Designing a minibinder against a winged helix-turn-helix regulator

The target was a winged helix-turn-helix transcriptional regulator from Betaproteobacteria.

Target sequence: MRNLPDSALPQVAGFFQLLAEPSRLRVLHLLREQPQCVGDLARACGSSTANISRHLAQLQHHGLVHREGRGTHVYYRIADPSVYALCDLVCGQLARQHARIAKAGASVLRP

Starting minibinder: GFESAAELIDYYLEEIEKASPEELRELFYKAAEELDEFVDEENEEIYEEAVFDAFIVDIMEEVSEEAVEKAVKALKKARNA

Backbone model:
Amino acid sequence: MRNLPDSALPQVAGFFQLLAEPSRLRVLHLLREQPQCVGDLARACGSSTANISRHLAQLQHHGLVHREGRGTHVYYRIADPSVYALCDLVCGQLARQHARIAKAGASVLRP
Amino acid sequence: GFESAAELIDYYLEEIEKASPEELRELFYKAAEELDEFVDEENEEIYEEAVFDAFIVDIMEEVSEEAVEKAVKALKKARNA
């Protein structure tokens, strides 16, 4: 992060707390591929439509998704795709870290 | 419990009208959760807006009159569908 005033820290922390929920990450992941309605998201996640709607409301409230009507259906799509750059960076670091741990464990097991 | 979505909506609309600002978030949360029990694959679009708008009110730090009015309108629309 560039020079960030202390007064902005709670807002930045709140944004990361939004992403610190596996169910919301799964919704974001599914929406990366295409816009989807709440019913399709719920079925893909194995969750209730209320639970998915709550996640979508939280995501829209923070500006990450956009709700739009298409005929008789309502679809959700990503409003700010920069969230995926952040997620990709984190996933890359975790994968590299996991690869190092696996190699270290193999060396220990083969003295 | 409620025998229909219309009965549930009527109950919560009356409670919301009487509620103080501190009570609104919980009322909308309960309305959304309980309404979901009447949702199935054939009717989900009827209730989608009402559930979504209710959760918007629930998550607000300071509940706005505009958000409440929108959520109430969505409940009435679902009630009449």
């Amino acid at each position: 992060m560039r020079n960030l005033p202390d007064s902005a820290l709670p807002q930045v922390a709140g944004f990361f707390q939004l992403l610190a929920e596996p169910s919301r990450l799964r919704v974001l992941h599914l929406l990366r591929e295409q816009p989807q309605c709440v019913g399709d998201l719920a079925r893909a996640c194995g969750s209730s439509t209320a639970n998915i709607s709550r996640h979508l409301a939280q995501l829209q409230h923070h500006g990450l998704v956009h709700r739009e009507g298409r005929g008789t259906h309502v679809y959700y799509r990503i409003a700010d795709p920069s969230v995926y750059a952040l997620c990709d960076l984190v996933c890359g670091q975790l994968a590299r870290q996991h690869a190092r741990i696996a190699k270290a464990g193999a060396s220990v097991l083969r003295p | 419990g409620f025998e229909s979505a219309a009965e549930l909506i009527d109950y919560y609309l009356e409670e919301i009208e009487k509620a103080s600002p501190e009570e609104l978030r919980e009322l909308f949360y309960k309305a959304a959760e309980e309404l979901d029990e009447f949702v199935d694959e054939e009717n989900e679009e009827i209730y989608e807006e009402a559930v979504f708008d209710a959760f918007i009110v629930d998550i607000m730090e300071e509940v706005s009159e505009e958000a409440v009015e929108k959520a109430v309108k969505a409940l009435k629309k679902a009630r009449n569908a």

All structures and binding outcomes here were predicted by computer, not measured.

The first design changed Phe52 to Trp in the binder's third helix, and it ranked far below the starting sequence, which remained the parent. Phe52 had nestled against the target's Leu56, Ala57, Gln60, Arg67 and Tyr76. With tryptophan, no reliable binding arrangement emerged, suggesting that the larger ring did not fit this site.

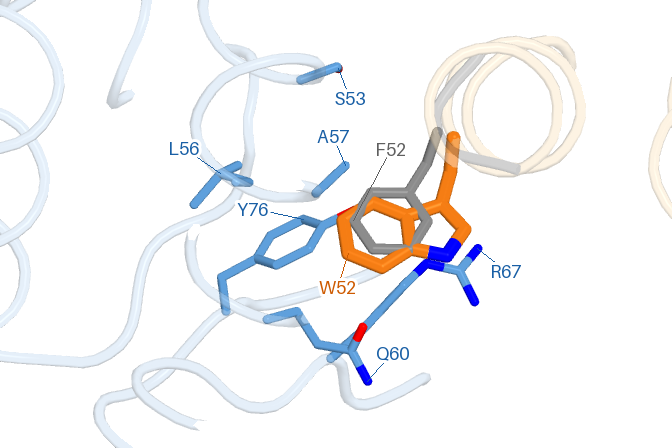
Phe52 to Trp, with the old side chain in gray, the new one in orange, and target residues including Leu56, Gln60 and Tyr76 in blue. Here and below, any dashes link polar atoms that lie close in one sampled model; the text follows the consensus of the predictions, so the two can differ.

Val39 to Ile, in a binder loop, came out ahead in the prediction. Valine had only grazed the target's Thr49, whereas isoleucine rested against it, probably thanks to the reach of its extra carbon. The binder's Asp36 lost a hydrogen bond to Thr49, though it bonded to that residue's backbone in the new model. This design became the parent.

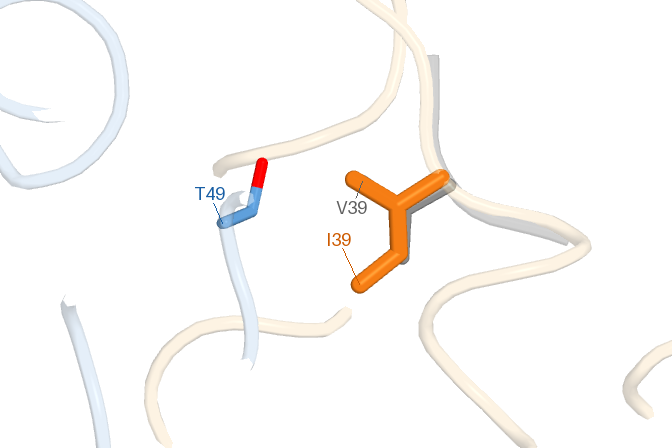
Val39 to Ile beside the target's Thr49.

Ile59 to Leu, in the third helix, was expected to hurt and was not kept. Leucine met the same target residues, Ala57, Gln58 and His61, so the local contacts did not explain the drop. Elsewhere, the binder's Asp36 lost its hydrogen bond to the backbone of target Thr49, perhaps because the differently branched side chain nudged the binder.

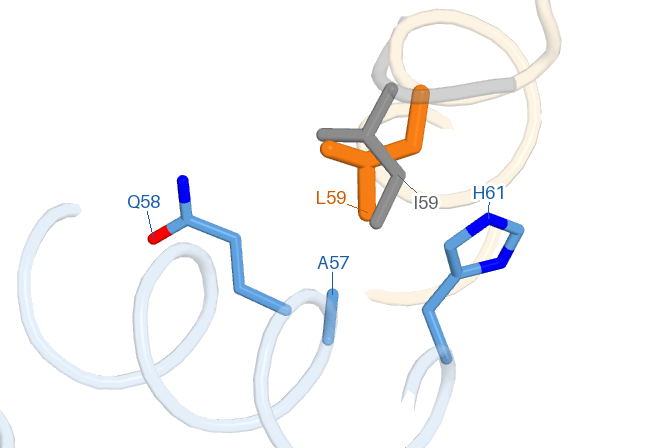
Ile59 to Leu with the target's Ala57, Gln58 and His61.

A design combining Asp36 to Leu, Glu48 to Val and Ile59 to Gln ranked far lower than the parent, and could not be placed on the target with confidence. Asp36, in the second helix, had hydrogen-bonded to the target backbone at Thr49 and Ala50. Glu48, in the third, had lain against the target's Val38, Val74 and Tyr76, with a salt bridge to Arg67 and a hydrogen bond to Tyr76. Hydrophobic side chains cannot supply those polar bonds, and glutamine made position 59 more polar, but no single replacement could be blamed.

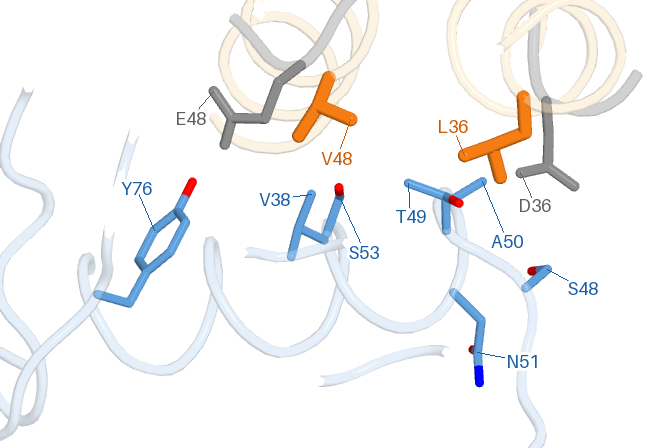
Glu48 to Val and Asp36 to Leu, overlaid on the parent's pose near the target's Val38, Thr49, Ala50 and Tyr76.

Together, Asp36 to Asn, Phe52 to Trp and Glu61 to Lys were predicted to be strongly deleterious. No dependable complex was found. Asparagine removed the charge from a partner of the target backbone, and lysine reversed a loop charge that had no lasting target contact. The tryptophan had already done badly alone and may have been enough to explain the result.

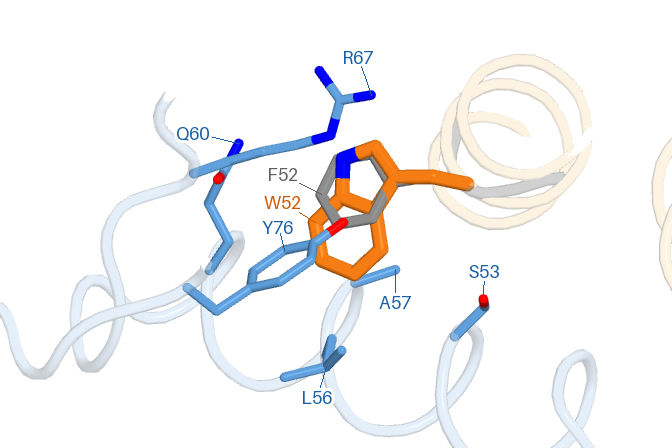
Phe52 to Trp, overlaid on the parent's pose among the target's Leu56, Ala57, Gln60, Arg67 and Tyr76.

Phe52 to Leu, Phe55 to Met and Ile59 to His, all in the third helix, came out far behind in the prediction. Phe55 had covered the target's Ala50, Ser53 and Arg54, next to the patches held by the binder's Phe52 and Ile59. The binding mode became uncertain, plausibly because the helix had given up broad, flat rings and gained a more polar residue.

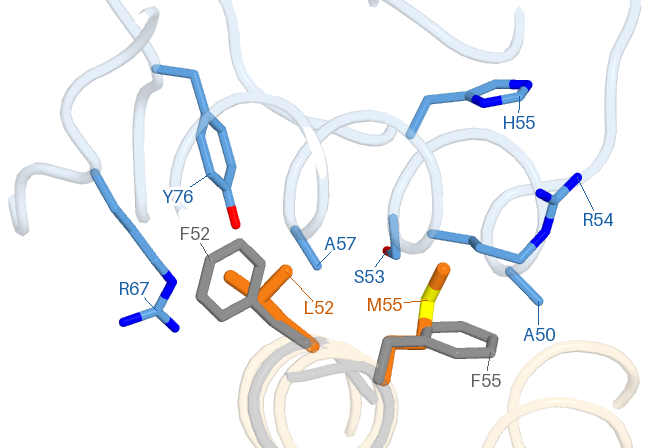
Phe52 to Leu and Phe55 to Met, overlaid on the parent's pose near the target's Ala50, Arg54, Ala57 and Tyr76.

The design with Glu3 to Ser, Ile39 to Val and Phe52 to Asp also ranked far lower, with no trustworthy fit to the target. Glu3, in a loop, had made no consistent contact, and valine undid the earlier gain at target Thr49. Aspartate put a small, charged group on a largely hydrophobic patch, a likely cost, although it was not tested alone.

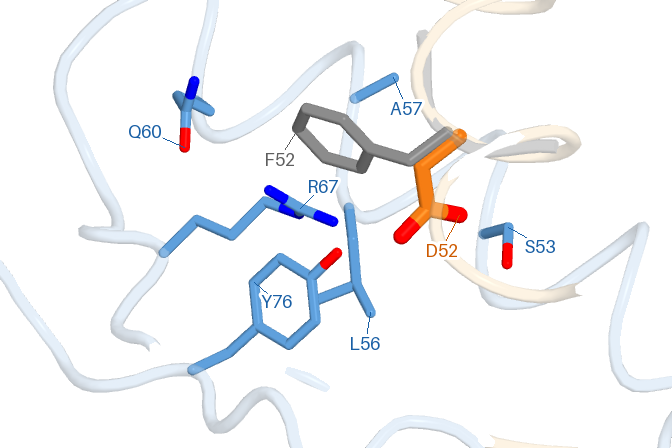
Phe52 to Asp, overlaid on the parent's pose beside the target's Leu56, Ala57, Arg67 and Tyr76.

On its own, Glu61 to Arg was expected to hurt badly. This loop residue had made no steady contact with the target, yet replacing it left the binder without a convincing placement. The charge reversal may have mattered, but the contacts offered no explanation.

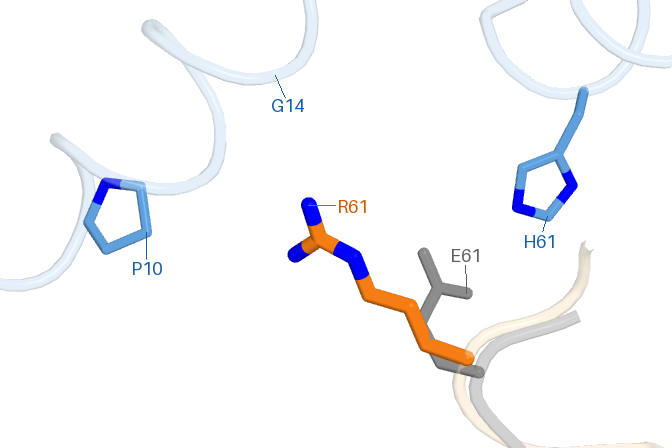
Glu61 to Arg with the target's Pro10, Gly14 and His61.

Changing Phe55 to Leu put the design far behind the parent in the prediction. The packing against the target's Ala50, Ser53 and Arg54 gave way to an unreliable complex. Since leucine is also hydrophobic, the size and flat face of the ring probably mattered here.

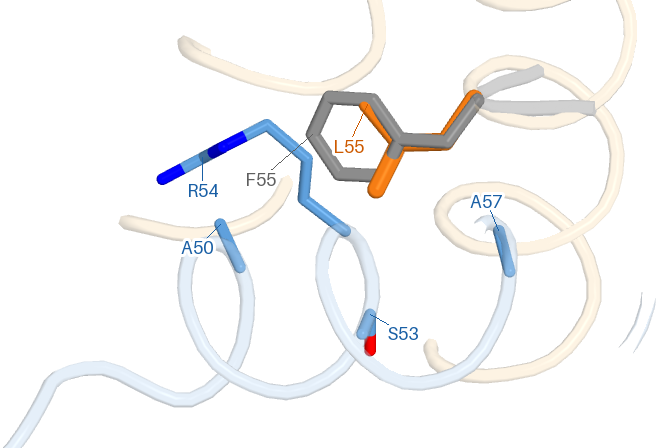
Phe55 to Leu, overlaid on the parent's pose near the target's Ala50, Ser53 and Arg54.

Glu45 to His, Val51 to Ile and Asp58 to Glu, all in the third helix, were predicted to be strongly beneficial. His45 kept the old contact with the target's His73 and added Thr72. Ile51, like valine, only brushed the target's Ala50 and Ser53. Glu58 formed a salt bridge with target Arg54, which Asp58 had made in the starting design but not held in the parent. The longer acid may have reached more easily, though the credit could not be divided among the replacements. The binder's Lys70 also came close to the like-charged target Arg67. This design became the parent, with Ile39 retained.

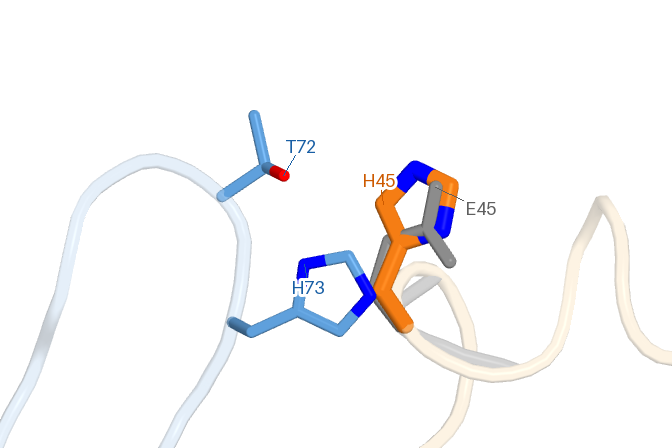
Glu45 to His beside the target's Thr72 and His73.

Combining Tyr29 to Trp, Ala32 to Ile and Ile39 to Asn gave a design that ranked far below the new parent and had no credible bound arrangement. In the second helix, Tyr29 and Ala32 had only skimmed the target's Arg54 and Ala50, respectively. Extra bulk there may have crowded the interface, or polar asparagine may have been a poor substitute for isoleucine against target Thr49.

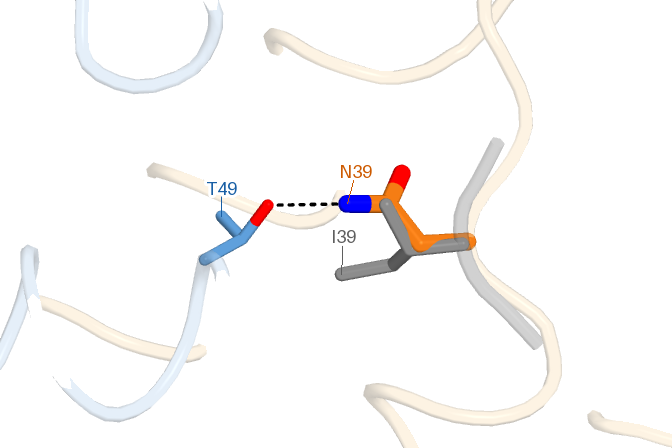
Ile39 to Asn next to the target's Thr49.

Ile46 to Val, in the third helix, came out behind in the prediction. Neither side chain consistently touched the target, and the binder's Lys70 was no longer close to target Arg67, so the contacts did not account for the decline. The smaller residue may have weakened the binder's own packing.

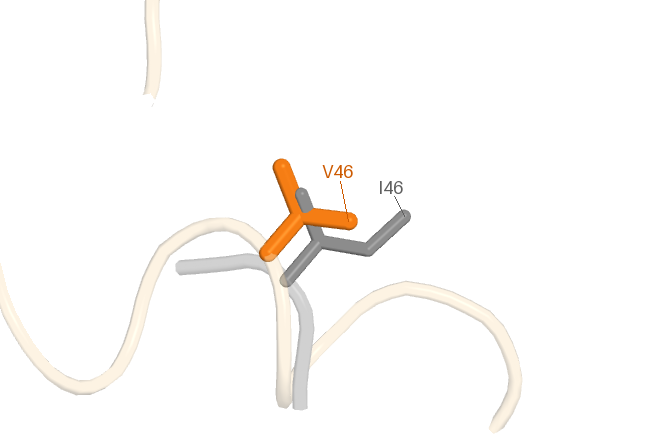
Ile46 to Val, with no target residue near enough to be drawn.

As a set, Asp36 to Phe, Phe55 to Tyr and Ile56 to Met were expected to hurt greatly. The binder's position on the target became doubtful. The design removed the acid that bonded to the target backbone, added a hydroxyl to a packed ring, and put a more flexible chain where Ile56 had met target Ala57. Any of these could have contributed.

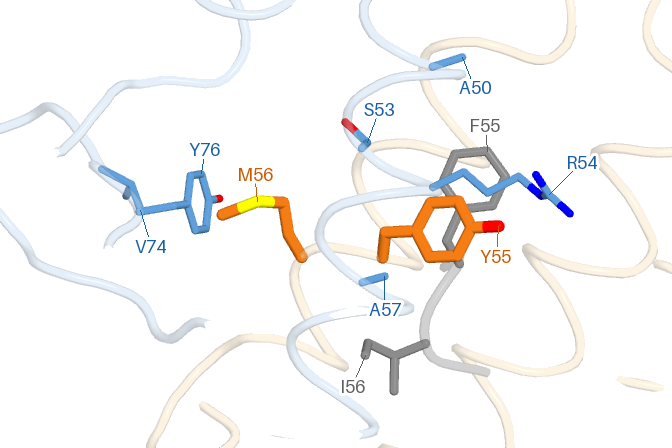
Phe55 to Tyr and Ile56 to Met near the target's Ala50, Ser53, Arg54 and Ala57.

Asp53 to Thr, in the third helix, was predicted to be neutral, and the parent stayed. Aspartate had made only glancing contact with target Arg67, and threonine made no lasting contact, suggesting a minor role. The binder's Phe52 lost its packing with target Leu56, while Lys70 left the vicinity of target Arg67.

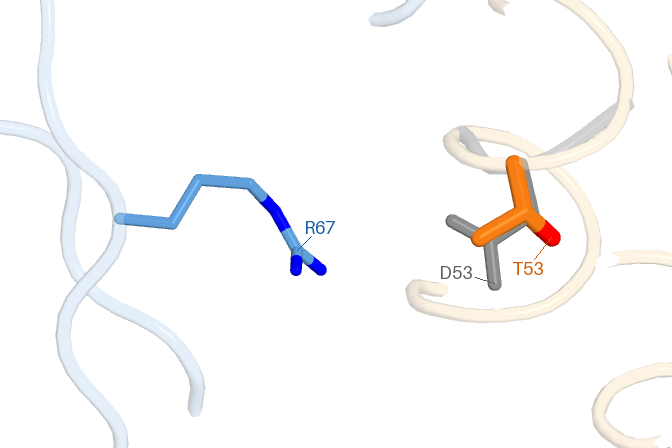
Asp53 to Thr near the target's Arg67.

With Glu58 to Gly, the design ranked far lower. The salt bridge to target Arg54 vanished. The binder's His45 also lost target Thr72, and Glu48 lost its polar bonds to target Arg67 and Tyr76. New packing of binder Tyr29 on Arg54 and a salt bridge from binder Asp53 to Arg67 evidently did not compensate. This supported a role for the Glu58 bridge, though glycine may also have loosened the helix.

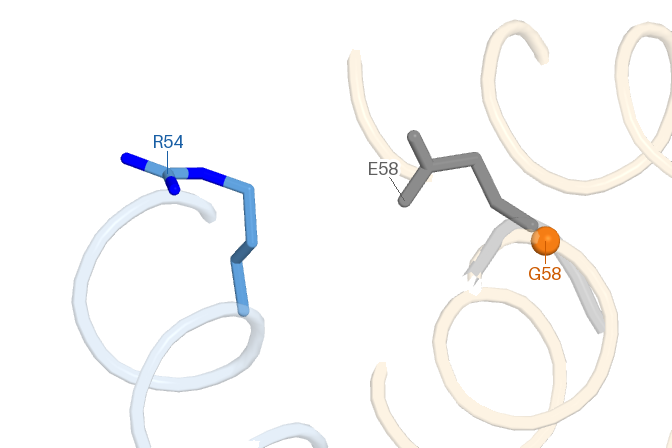
Glu58 to Gly beside the target's Arg54.

Glu48 to Gln, Asp53 to Lys and Ile59 to Val were jointly predicted to be highly deleterious. Gln48 merely brushed target Val38, without the old bonds to Arg67 and Tyr76. Lys53 found no steady partner, and Val59 kept the target's Gln58 and His61 but lost Ala57. The binder shifted, separating its Glu41 and Glu44 from target Arg43 and breaking the bond from its Asp36 to the Thr49 backbone. Less negative charge facing an arginine-rich surface was a plausible contributor.

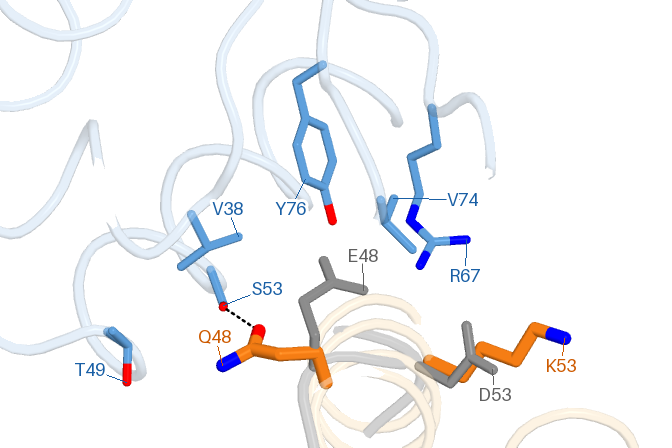
Glu48 to Gln and Asp53 to Lys with the target's Val38, Arg67, Val74 and Tyr76.

The best design overall carried Val39 to Ile, Glu45 to His, Val51 to Ile and Asp58 to Glu. It ranked far above the start, and its interface was predicted with confidence.

Final sequence: GFESAAELIDYYLEEIEKASPEELRELFYKAAEELDEFIDEENEHIYEEAIFDAFIVEIMEEVSEEAVEKAVKALKKARNA

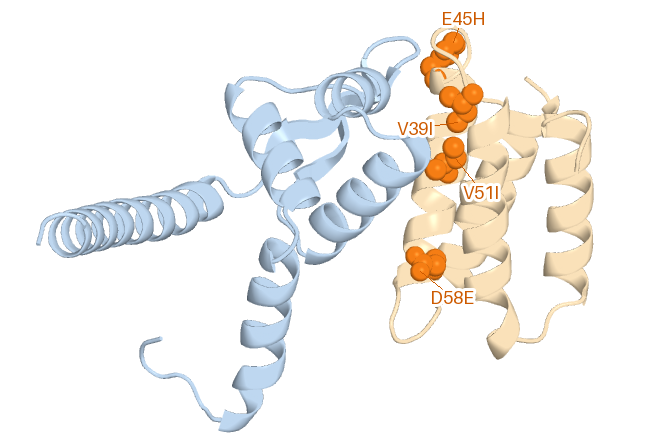
The final complex, with the target in pale blue, the binder in pale orange and the side chains that differ from the start as orange spheres.

Against this target, the predictions favored a hydrophobic face on the binder's third helix, with phenylalanine at 52 and 55 and isoleucine at 56 and 59. Around it they favored acids: Asp36 for the target backbone at Thr49 and Ala50, Glu41 and Glu44 for target Arg43, Glu48 for target Arg67 and Tyr76, and Glu58 for target Arg54. At the edges, isoleucine at 39 suited target Thr49 better than valine, while His45 met target Thr72 and His73, though its separate value was untested.

The predictions argued against enlarging Phe52 to Trp, putting leucine at 55 or 59, or using glycine at 58, and every design that removed the acid at 36 or 48, always alongside other replacements, fared poorly. They also favored keeping the binder's Ile46 and Glu61, even though neither steadily touched the target.